# Fitting a nanobody to a macro domain

A tryptophan sits on a strand of our target, next to an arginine and just past a loop carrying two aspartates. Together with a nearby helix, these residues form a site on the macro domain-containing protein in the sno 5' region of Streptomyces nogalater.

Target sequence: MTTITLVQGDITRQHADALVNAANSSLLGGGGVDGAIHRRGGPAILAECRALRASRYGEGLPTGRAVATTAGDLDARWVIHTVGPVWSSTEDRSDLLASCYRESLRLAGELGARTVAFPALSTGVYRWPMGDAARIAVETVRTTPTAVEEVRFVLFDTHAYDTFARELGDAGHAGHAGHPG

Starting nanobody: QWQLVESGGGLVQAGGSLRLSCTASGRTISTLNMGWYRQTAGNEREWVAYINVYDVTAYADSVKGRFTISRDNAKNTVYLQMNSLKPEDTAVYYCAAKEAPGAQGLKPRYFDSWGQGTPVTVSS

Computed backbone of the complex, before any changes:
């Protein structure tokens, strides 16, 4: 049984086996969480990302996929890079966002990670509405079989934290009211 | 029982070069992620360079362009070629190793095996 925990804070200061990066398909850095991970984690992360771009991800990491690198100077064993979808009001890309969580958990299990910290994927420059992102994240983690023991959502500000907290309560309440799972 | 042994340290003038060697005995390095670290008195060990089992390399900003890490699996040795040395490079240099695919972070606590260190002094 995977425990879901919430923390308000900076993902780059977390201690966990794996830290999930909100990457773009180039794997070569960006803003937001991605920028912070590369700045605090140092150059080894980018070096491994470049090697992936020179080999099995020559055309970039596809949306909804995940890949691991060194965590560099971060307090972790791995960084798991995943590429979330850009939010669209006219096309439902929710399965791609869910795939980020599923694929990150699959990879974490393969690596032997017991704790995995996630940001709120796609809610920064990709503009996914926080409430819907939280629903997808919590639902996907709860329904994905995994050997990971703790999934920690690390939310940057109070709005994100409260939104994920409500979703954890609502999802638990909804499960009690109508679904045995 | 296996060990890492550093050699090649010494006294050198600013602008000079040294090559450090780290030789493993009792274990092949081909399955190890390896790094070089340095330490000055009263400070924590500072990461310098990294090489993984796929020969992907990375360097601290303070040494990039001047230092090169490499490995020779046949000699069971990792090297640190240090060029254009500065007084700020004065430290005890340590070789470190970790099993792949275990923890791949670069903080010293993620490395299980360390050499005894080789002192490097760069004079003005």
């Amino acid at each position: 049984m995977t425990t879901i925990t919430l923390v308000q804070g900076d993902i780059t200061r977390q201690h966990a086996d794996a830290l999930v990066n909100a990457a773009n398909s180039s794997l070569l850095g960006g803003g937001g969480v991605d920028g912070a991970i590369h700045r605090r984690g140092g150059p080894a992360i980018l070096a491994e990302c470049r090697a992936l771009r020179a080999s099995r991800y020559g055309e970039g990491l596809p949306t909804g996929r995940a890949v691991a690198t060194t965590a560099g100077d971060l307090d972790a064993r791995w960084v798991i890079h995943t590429v979330g979808p850009v939010w669209s009001s006219t096309e439902d890309r929710s399965d791609l966002l869910a795939s980020c969580y599923r694929e990150s958990l699959r990879l974490a299990g393969e690596l032997g990670a017991r704790t995995v910290a996630f940001p709120a994927l796609s809610t920064g420059v990709y503009r996914w509405p926080m409430g819907d992102a939280a629903r997808i994240a919590v639902e996907t983690v709860r329904t994905t079989p995994t050997a990971v023991e703790e999934v920690r959502f690390v939310l940057f500000d109070t709005h994100a934290y409260d939104t994920f907290a409500r979703e954890l309560g609502d999802a638990g309440h909804a499960g009690h009211a109508g679904h045995p799972g | 029982q296996w060990q890492l042994v550093e050699s090649g340290g010494g006294l050198v003038q600013a602008g000079g070069s040294l090559r450090l060697s780290c030789t493993a005995s009792g274990r092949t390095i081909s399955t190890l992620n390896m790094g070089w670290y340095r330490q000055t008195a009263g400070n924590e060990r500072e990461w310098v360079a990294y090489i993984n089992v796929y020969d992907v390399t990375a360097y601290a900003d303070s040494v990039k362009g001047r230092f090169t890490i490499s490995r020779d699996n046949a000699k069971n040795t990792v090297y640190l070629q240090m060029n254009s040395l500065k007084p700020e490079d004065t430290a005890v240099y340590y070789c470190a190793a970790k099993e792949a695919p275990g923890a791949q972070g670069l903080k010293p606590r993620y490395f299980d095996s360390w050499g005894q260190g080789t002192p490097v002094t760069v004079s003005s």

Every structure and binding effect here is computed, and none is measured. Numbering is sequential along each chain, not an antibody scheme.

The nanobody starts with its CDR2 loop against the target helix around Glu48 and its CDR3 loop along target residues Thr70 to Trp78. Each trial makes swaps in the incumbent, the best binder so far.

## Trial 1: Tyr59Phe/Lys107Arg

Problem: Binder Tyr59 grazes target Pro43. In CDR3, Lys107 lies against target Asp73, Leu74 and Asp75, hydrogen bonding to the Asp73 backbone. What do two conservative swaps do?

Solution: Computed binding goes up sharply, and this design becomes the incumbent. Arg107 keeps lysine's contacts and adds a salt bridge to target Asp73, while Phe59 still only brushes Pro43. Arginine's broad, charged tip plausibly suits the acidic loop, though neither swap is tested alone.

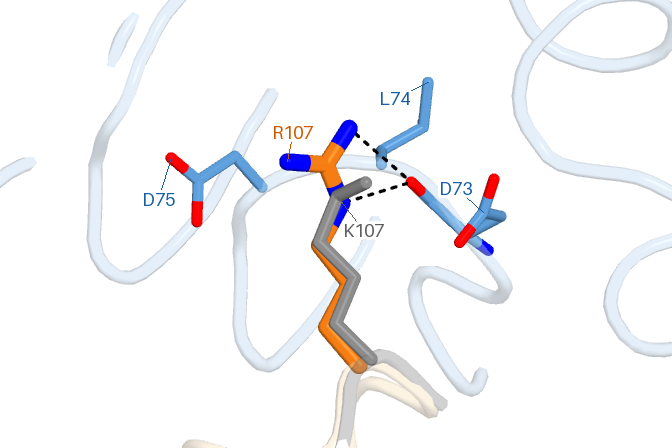
Lys107Arg beside target Asp73, Leu74 and Asp75, with the old side chain gray, the new one orange and target residues blue. Only one of the repeated predictions is pictured each time, with dashes for its possible hydrogen bonds; some don't hold up in repeat predictions, and the text doesn't count them.

## Trial 2: Asn52His/Gly105Tyr

Problem: Binder Asn52 hydrogen bonds to target Glu48, and Gly105 pairs its backbone with that of target Arg77. How do rings fare here?

Solution: Computed binding goes down steeply, with no reliable pose. Histidine may disturb the Glu48 bond, or tyrosine may crowd the backbone pairing.

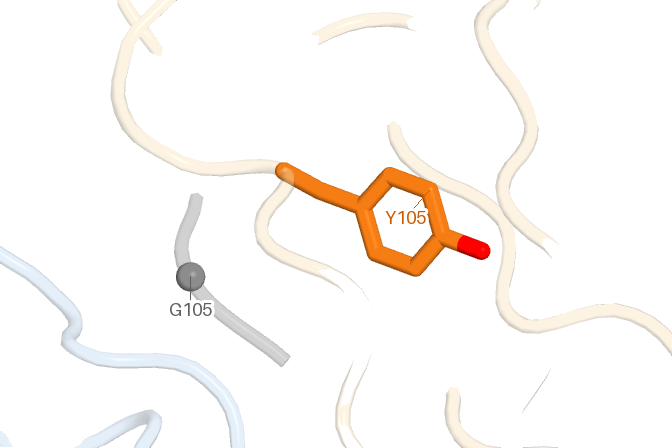
Gly105Tyr, with the old binder overlaid on the new pose.

## Trial 3: Tyr54Leu/Phe59Tyr/Pro101Leu/Gln104Arg

Problem: Binder Tyr54 and Pro101 make no lasting contact, Phe59 skims target Pro43, and the Gln104 backbone hydrogen bonds to target Thr70. What if all four change?

Solution: Computed binding goes far down. The binder's placement becomes uncertain, and the old contacts do not explain why.

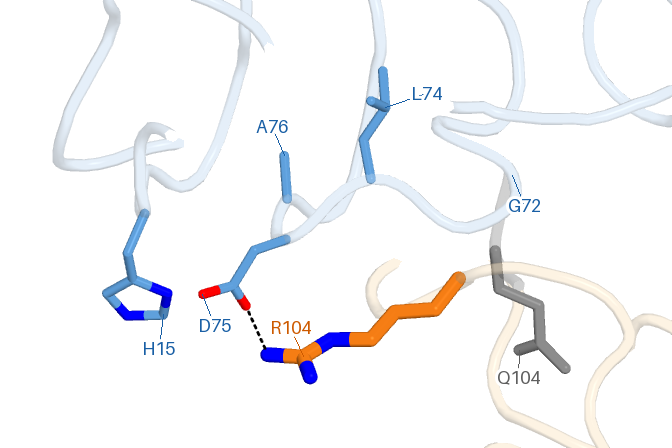
Gln104Arg near target His15, Gly72 and Asp75, with the old binder overlaid on the new pose.

## Trial 4: Ala103Ser

Problem: In CDR3, Ala103 lightly touches target Arg77 and Trp78. Does adding a hydroxyl matter?

Solution: Computed binding goes up slightly, and the swap is carried forward. Ser103 hydrogen bonds to target Glu48, rests on Thr70 and bonds to Trp78 through its backbone. Binder Tyr110 also gains a hydrogen bond to target His15. Serine probably helps by adding a polar group with little bulk.

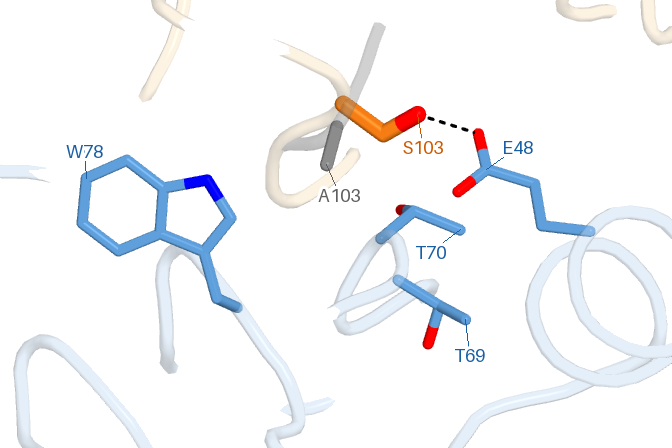
Ala103Ser with target Glu48, Thr69, Thr70 and Trp78.

## Trial 5: Tyr110Val

Problem: Binder Tyr110 covers target Asp75, Ala76 and Arg77, hydrogen bonding to His15, Asp75 and the loop's backbone. What happens with a compact hydrophobic residue instead?

Solution: Down goes computed binding, by a wide margin, and no dependable pose emerges. Valine lacks both the ring and the hydroxyl, so it likely gives up packing and hydrogen bonds together.

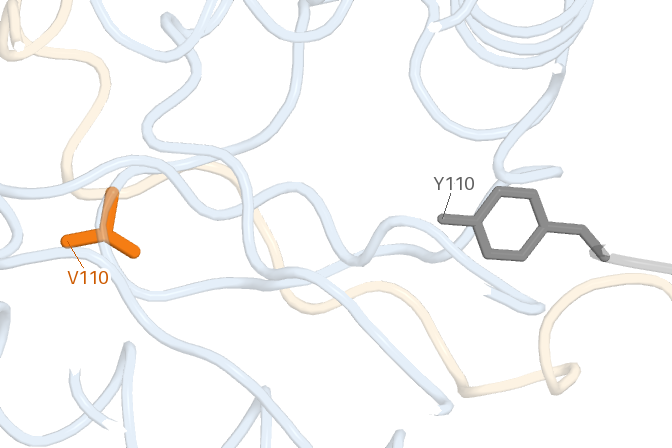
Tyr110Val, with the old binder superimposed on the new pose.

## Trial 6: Asn52Arg/Ser103Tyr/Gln104His/Tyr110Met

Problem: Binder Asn52 and Ser103 bond to target Glu48, Gln104 to target Thr70, and Tyr110 to the target's Asp75 loop. How does the interface respond to replacing them together?

Solution: Computed binding goes down heavily, leaving the pose unresolved. Several hydrogen bonds are at risk at once, so no single swap can be blamed.

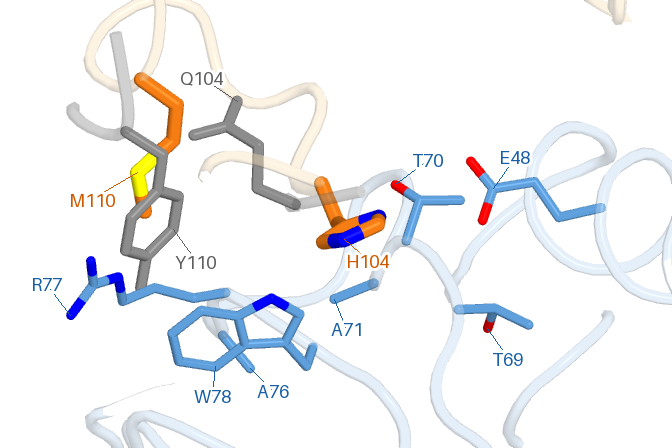
Gln104His and Tyr110Met with target Glu48, Thr70, Arg77 and Trp78.

## Trial 7: Asp55Gly/Gln104Arg

Problem: Asp55 in CDR2 has no steady partner, while binder Gln104 holds target Thr70 through its backbone. What comes of a more positive binder?

Solution: Computed binding goes down, so the incumbent stays. Arg104 forms a salt bridge with target Glu48, lies against Thr70 and Trp78, and pairs backbones with Ala71 and Arg77. Binder Arg107 also sheds a like-charge approach to target Arg40. However, binder Val56 loses target Ala51, and Tyr110 loses its bond to target His15. Those losses, or glycine's flexibility, may outweigh the gains.

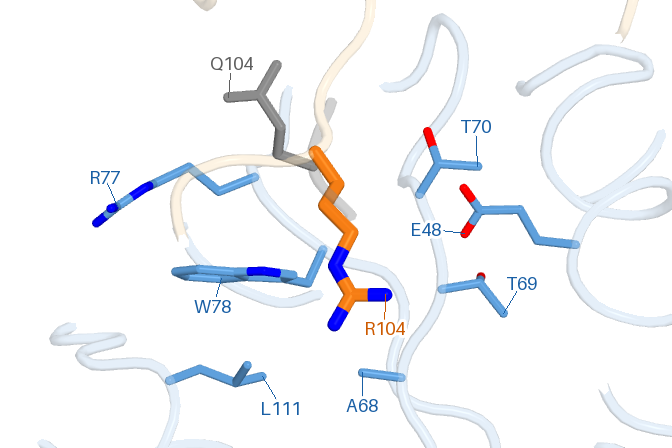
Gln104Arg among target Glu48, Thr70, Arg77 and Trp78.

## Trial 8: Pro101Tyr/Gln104Trp/Leu106His/Arg109Met

Problem: Binder Pro101, Gln104 and Leu106 meet target Trp78, Thr70 and Gly72, respectively. Binder Arg109 bonds to target His15 and forms a salt bridge with Asp75. How does a more aromatic CDR3 perform?

Solution: Computed binding goes down a long way, without a trustworthy pose. Methionine cannot keep the salt bridge, and the new rings may crowd the loop, but these effects cannot be separated.

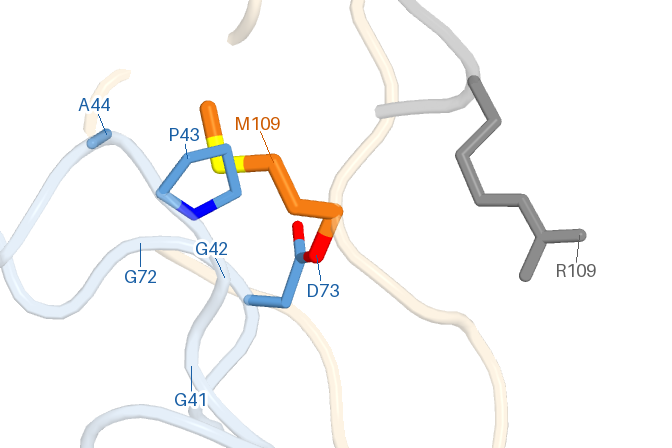
Arg109Met near target Pro43, Ala44, Gly72 and Asp73, with the old binder overlaid on the new pose.

## Trial 9: Ala58Tyr

Problem: Ala58 in CDR2 sits against Ala44 on the target helix. What does a larger side chain do there?

Solution: It sends computed binding sharply down, and the pose is uncertain. Two alanines in contact probably leave too little room for a ring.

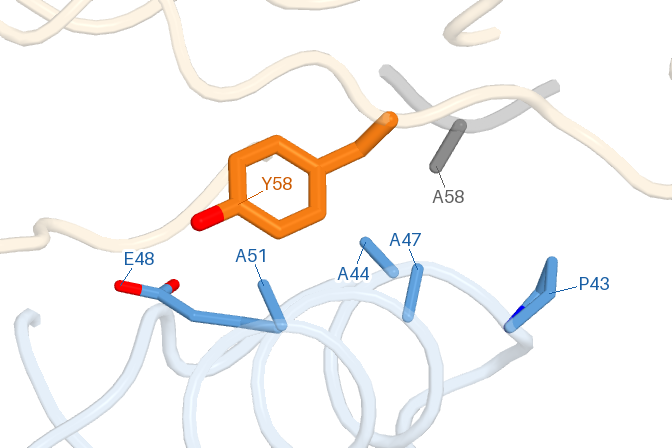
Ala58Tyr beside target Pro43, Ala44, Ala47 and Glu48.

## Trial 10: Lys98Trp

Problem: Binder Lys98 puts a positive charge near target Arg77, which is also positive. What follows from a neutral aromatic replacement?

Solution: Computed binding goes down. Trp98 leans on target Arg77 and Trp78, and binder Gln104 gains a hydrogen bond to Arg77. Meanwhile, binder Tyr50, Val56 and Arg109 lose contacts with target Glu48, Ala51 and His15, respectively. The bulky ring may nudge the rest of the interface out of place.

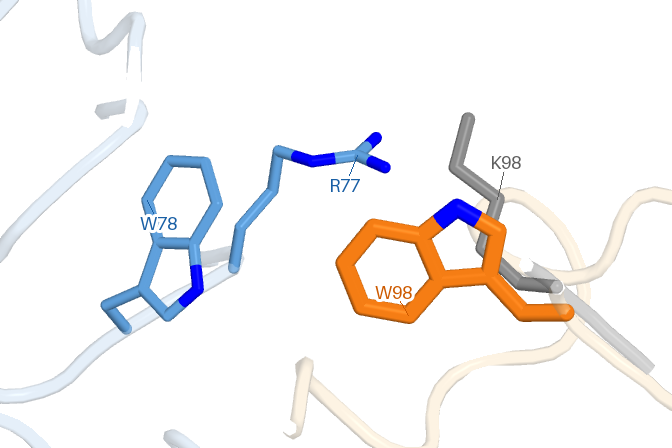
Lys98Trp with target Arg77 and Trp78.

## Trial 11: Leu106Tyr

Problem: Binder Leu106 nestles against target Gly72, and their backbones share a hydrogen bond. Does side-chain shape matter here?

Solution: With tyrosine, computed binding goes down greatly and no convincing pose remains. The longer, rigid side chain may prevent the backbones from approaching closely.

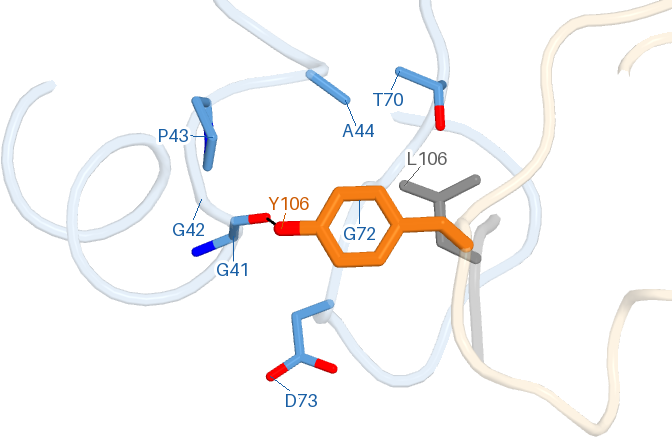
Leu106Tyr near target Pro43, Thr70, Gly72 and Asp73.

## Trial 12: Arg107Gly

Problem: Binder Arg107 spans target Asp73 to Asp75 and forms a salt bridge with Asp73, but also sits near the target's positive Arg40. What is the net effect of removing its side chain?

Solution: Computed binding goes far down, and the binder has no clear placement. The salt bridge and packing likely outweigh any repulsion, and glycine may also loosen CDR3.

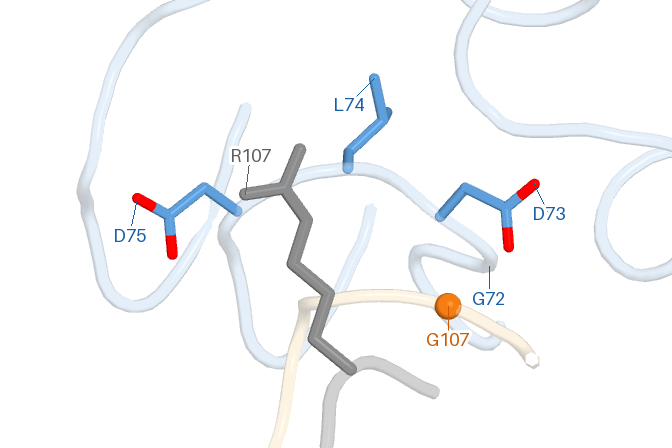
Arg107Gly with target Gly72, Asp73, Leu74 and Asp75.

## Trial 13: Ser103Trp

Problem: Binder Ser103 contacts target Glu48, Thr70 and Trp78. How does the largest side chain fare among them?

Solution: Computed binding goes down markedly, with no reliable pose. Since alanine and serine both fit, limited space is the likely cause of this large drop.

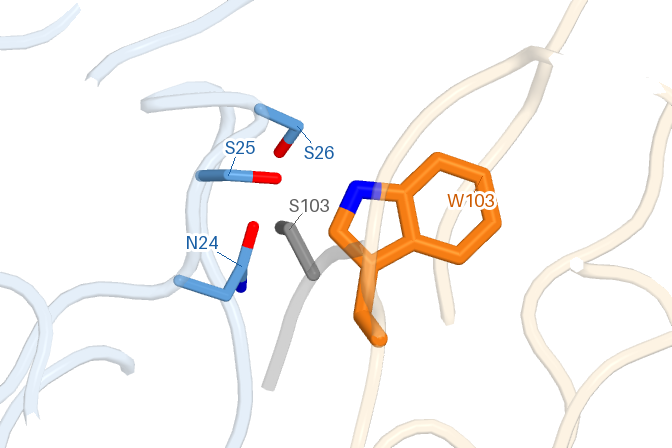
Ser103Trp near target Asn24, Ser25 and Ser26, with the old binder overlaid on the new pose.

## Trial 14: Phe59Tyr/Pro101Leu/Gln104Arg/Arg109Glu

Problem: Binder Phe59 and Pro101 graze target Pro43 and Trp78, Gln104 bonds to target Thr70, and Arg109 engages target His15 and Asp75. What happens when the swaps include a charge reversal?

Solution: Computed binding goes down steeply, and the pose is unsettled. Glu109 could repel target Asp75, although the other three swaps also appear in the large drop of trial 3.

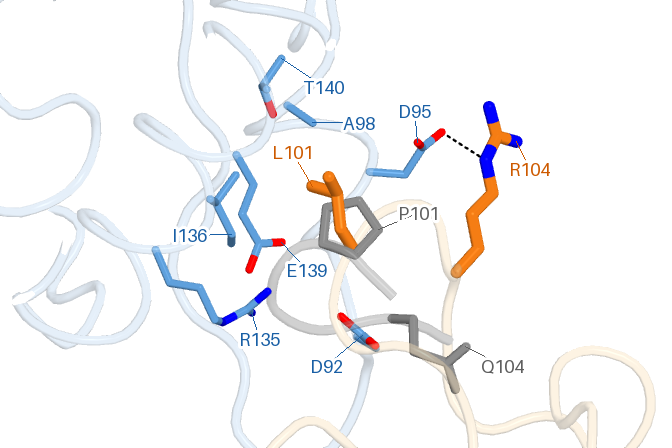
Gln104Arg and Pro101Leu near target Asp92, Asp95, Arg135 and Glu139, with the old binder overlaid on the new pose.

## Trial 15: Val53Thr/Asp55Gly/Lys98Gln/Gln104Arg

Problem: Binder Val53 and Asp55 lack steady contacts, Lys98 lies near target Arg77, and Gln104 bonds to target Thr70. How does the pair from trial 7 behave in new company?

Solution: Computed binding goes up, and all four swaps are kept. Arg104 repeats its trial 7 contacts, including the salt bridge to target Glu48, and adds packing on Thr69 and a hydrogen bond to the Ala68 backbone. Binder Thr53, Gly55 and Gln98 make no lasting contact. Binder Val56 and Arg109 lose target Ala51 and His15, respectively, while Arg107 is no longer close to target Arg40.

Only Val53Thr/Lys98Gln separates this design from trial 7. Glutamine may relieve repulsion from target Arg77 without tryptophan's bulk, but Thr53 could contribute too.

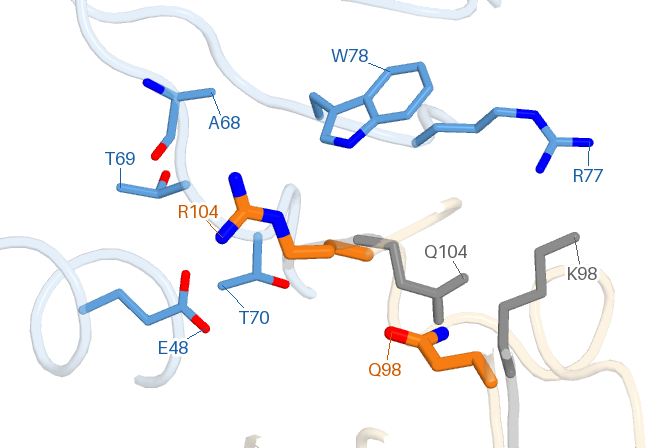
Gln104Arg and Lys98Gln with target Glu48, Ala68, Thr69, Thr70, Arg77 and Trp78.

## What this target wants

The best design comes from trial 15. It carries Val53Thr/Asp55Gly/Tyr59Phe/Lys98Gln/Ala103Ser/Gln104Arg/Lys107Arg, with a confidently predicted interface and computed binding far above the start.

Final nanobody: QWQLVESGGGLVQAGGSLRLSCTASGRTISTLNMGWYRQTAGNEREWVAYINTYGVTAFADSVKGRFTISRDNAKNTVYLQMNSLKPEDTAVYYCAAQEAPGSRGLRPRYFDSWGQGTPVTVSS

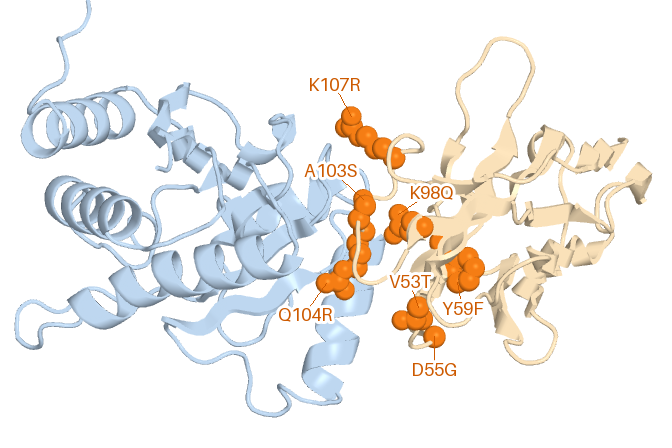
The final complex, with the target pale blue, the binder pale orange and side chains that differ from the start as orange spheres.

The predictions favor a CDR3 whose backbone at 104 to 106 pairs with target Ala71, Gly72 and Arg77. Beside it, they favor arginines at binder positions 107 and 109 facing the target's acidic loop, and tyrosine at 110 for packing and hydrogen bonds. Arginine at 104 can reach target Glu48, but is favored only alongside the other swaps of trial 15.

Against the target helix, the favored design keeps binder Trp47 on Pro43, Val56 on Ala47, and polar Tyr50 and Asn52 bonded to Glu48. Small residues suit binder positions 58 and 103, leucine suits 106, and glycine probably suits 105. The predictions argue against large rings at 58, 98, 103 and 106, and against trimming Arg107 or Tyr110.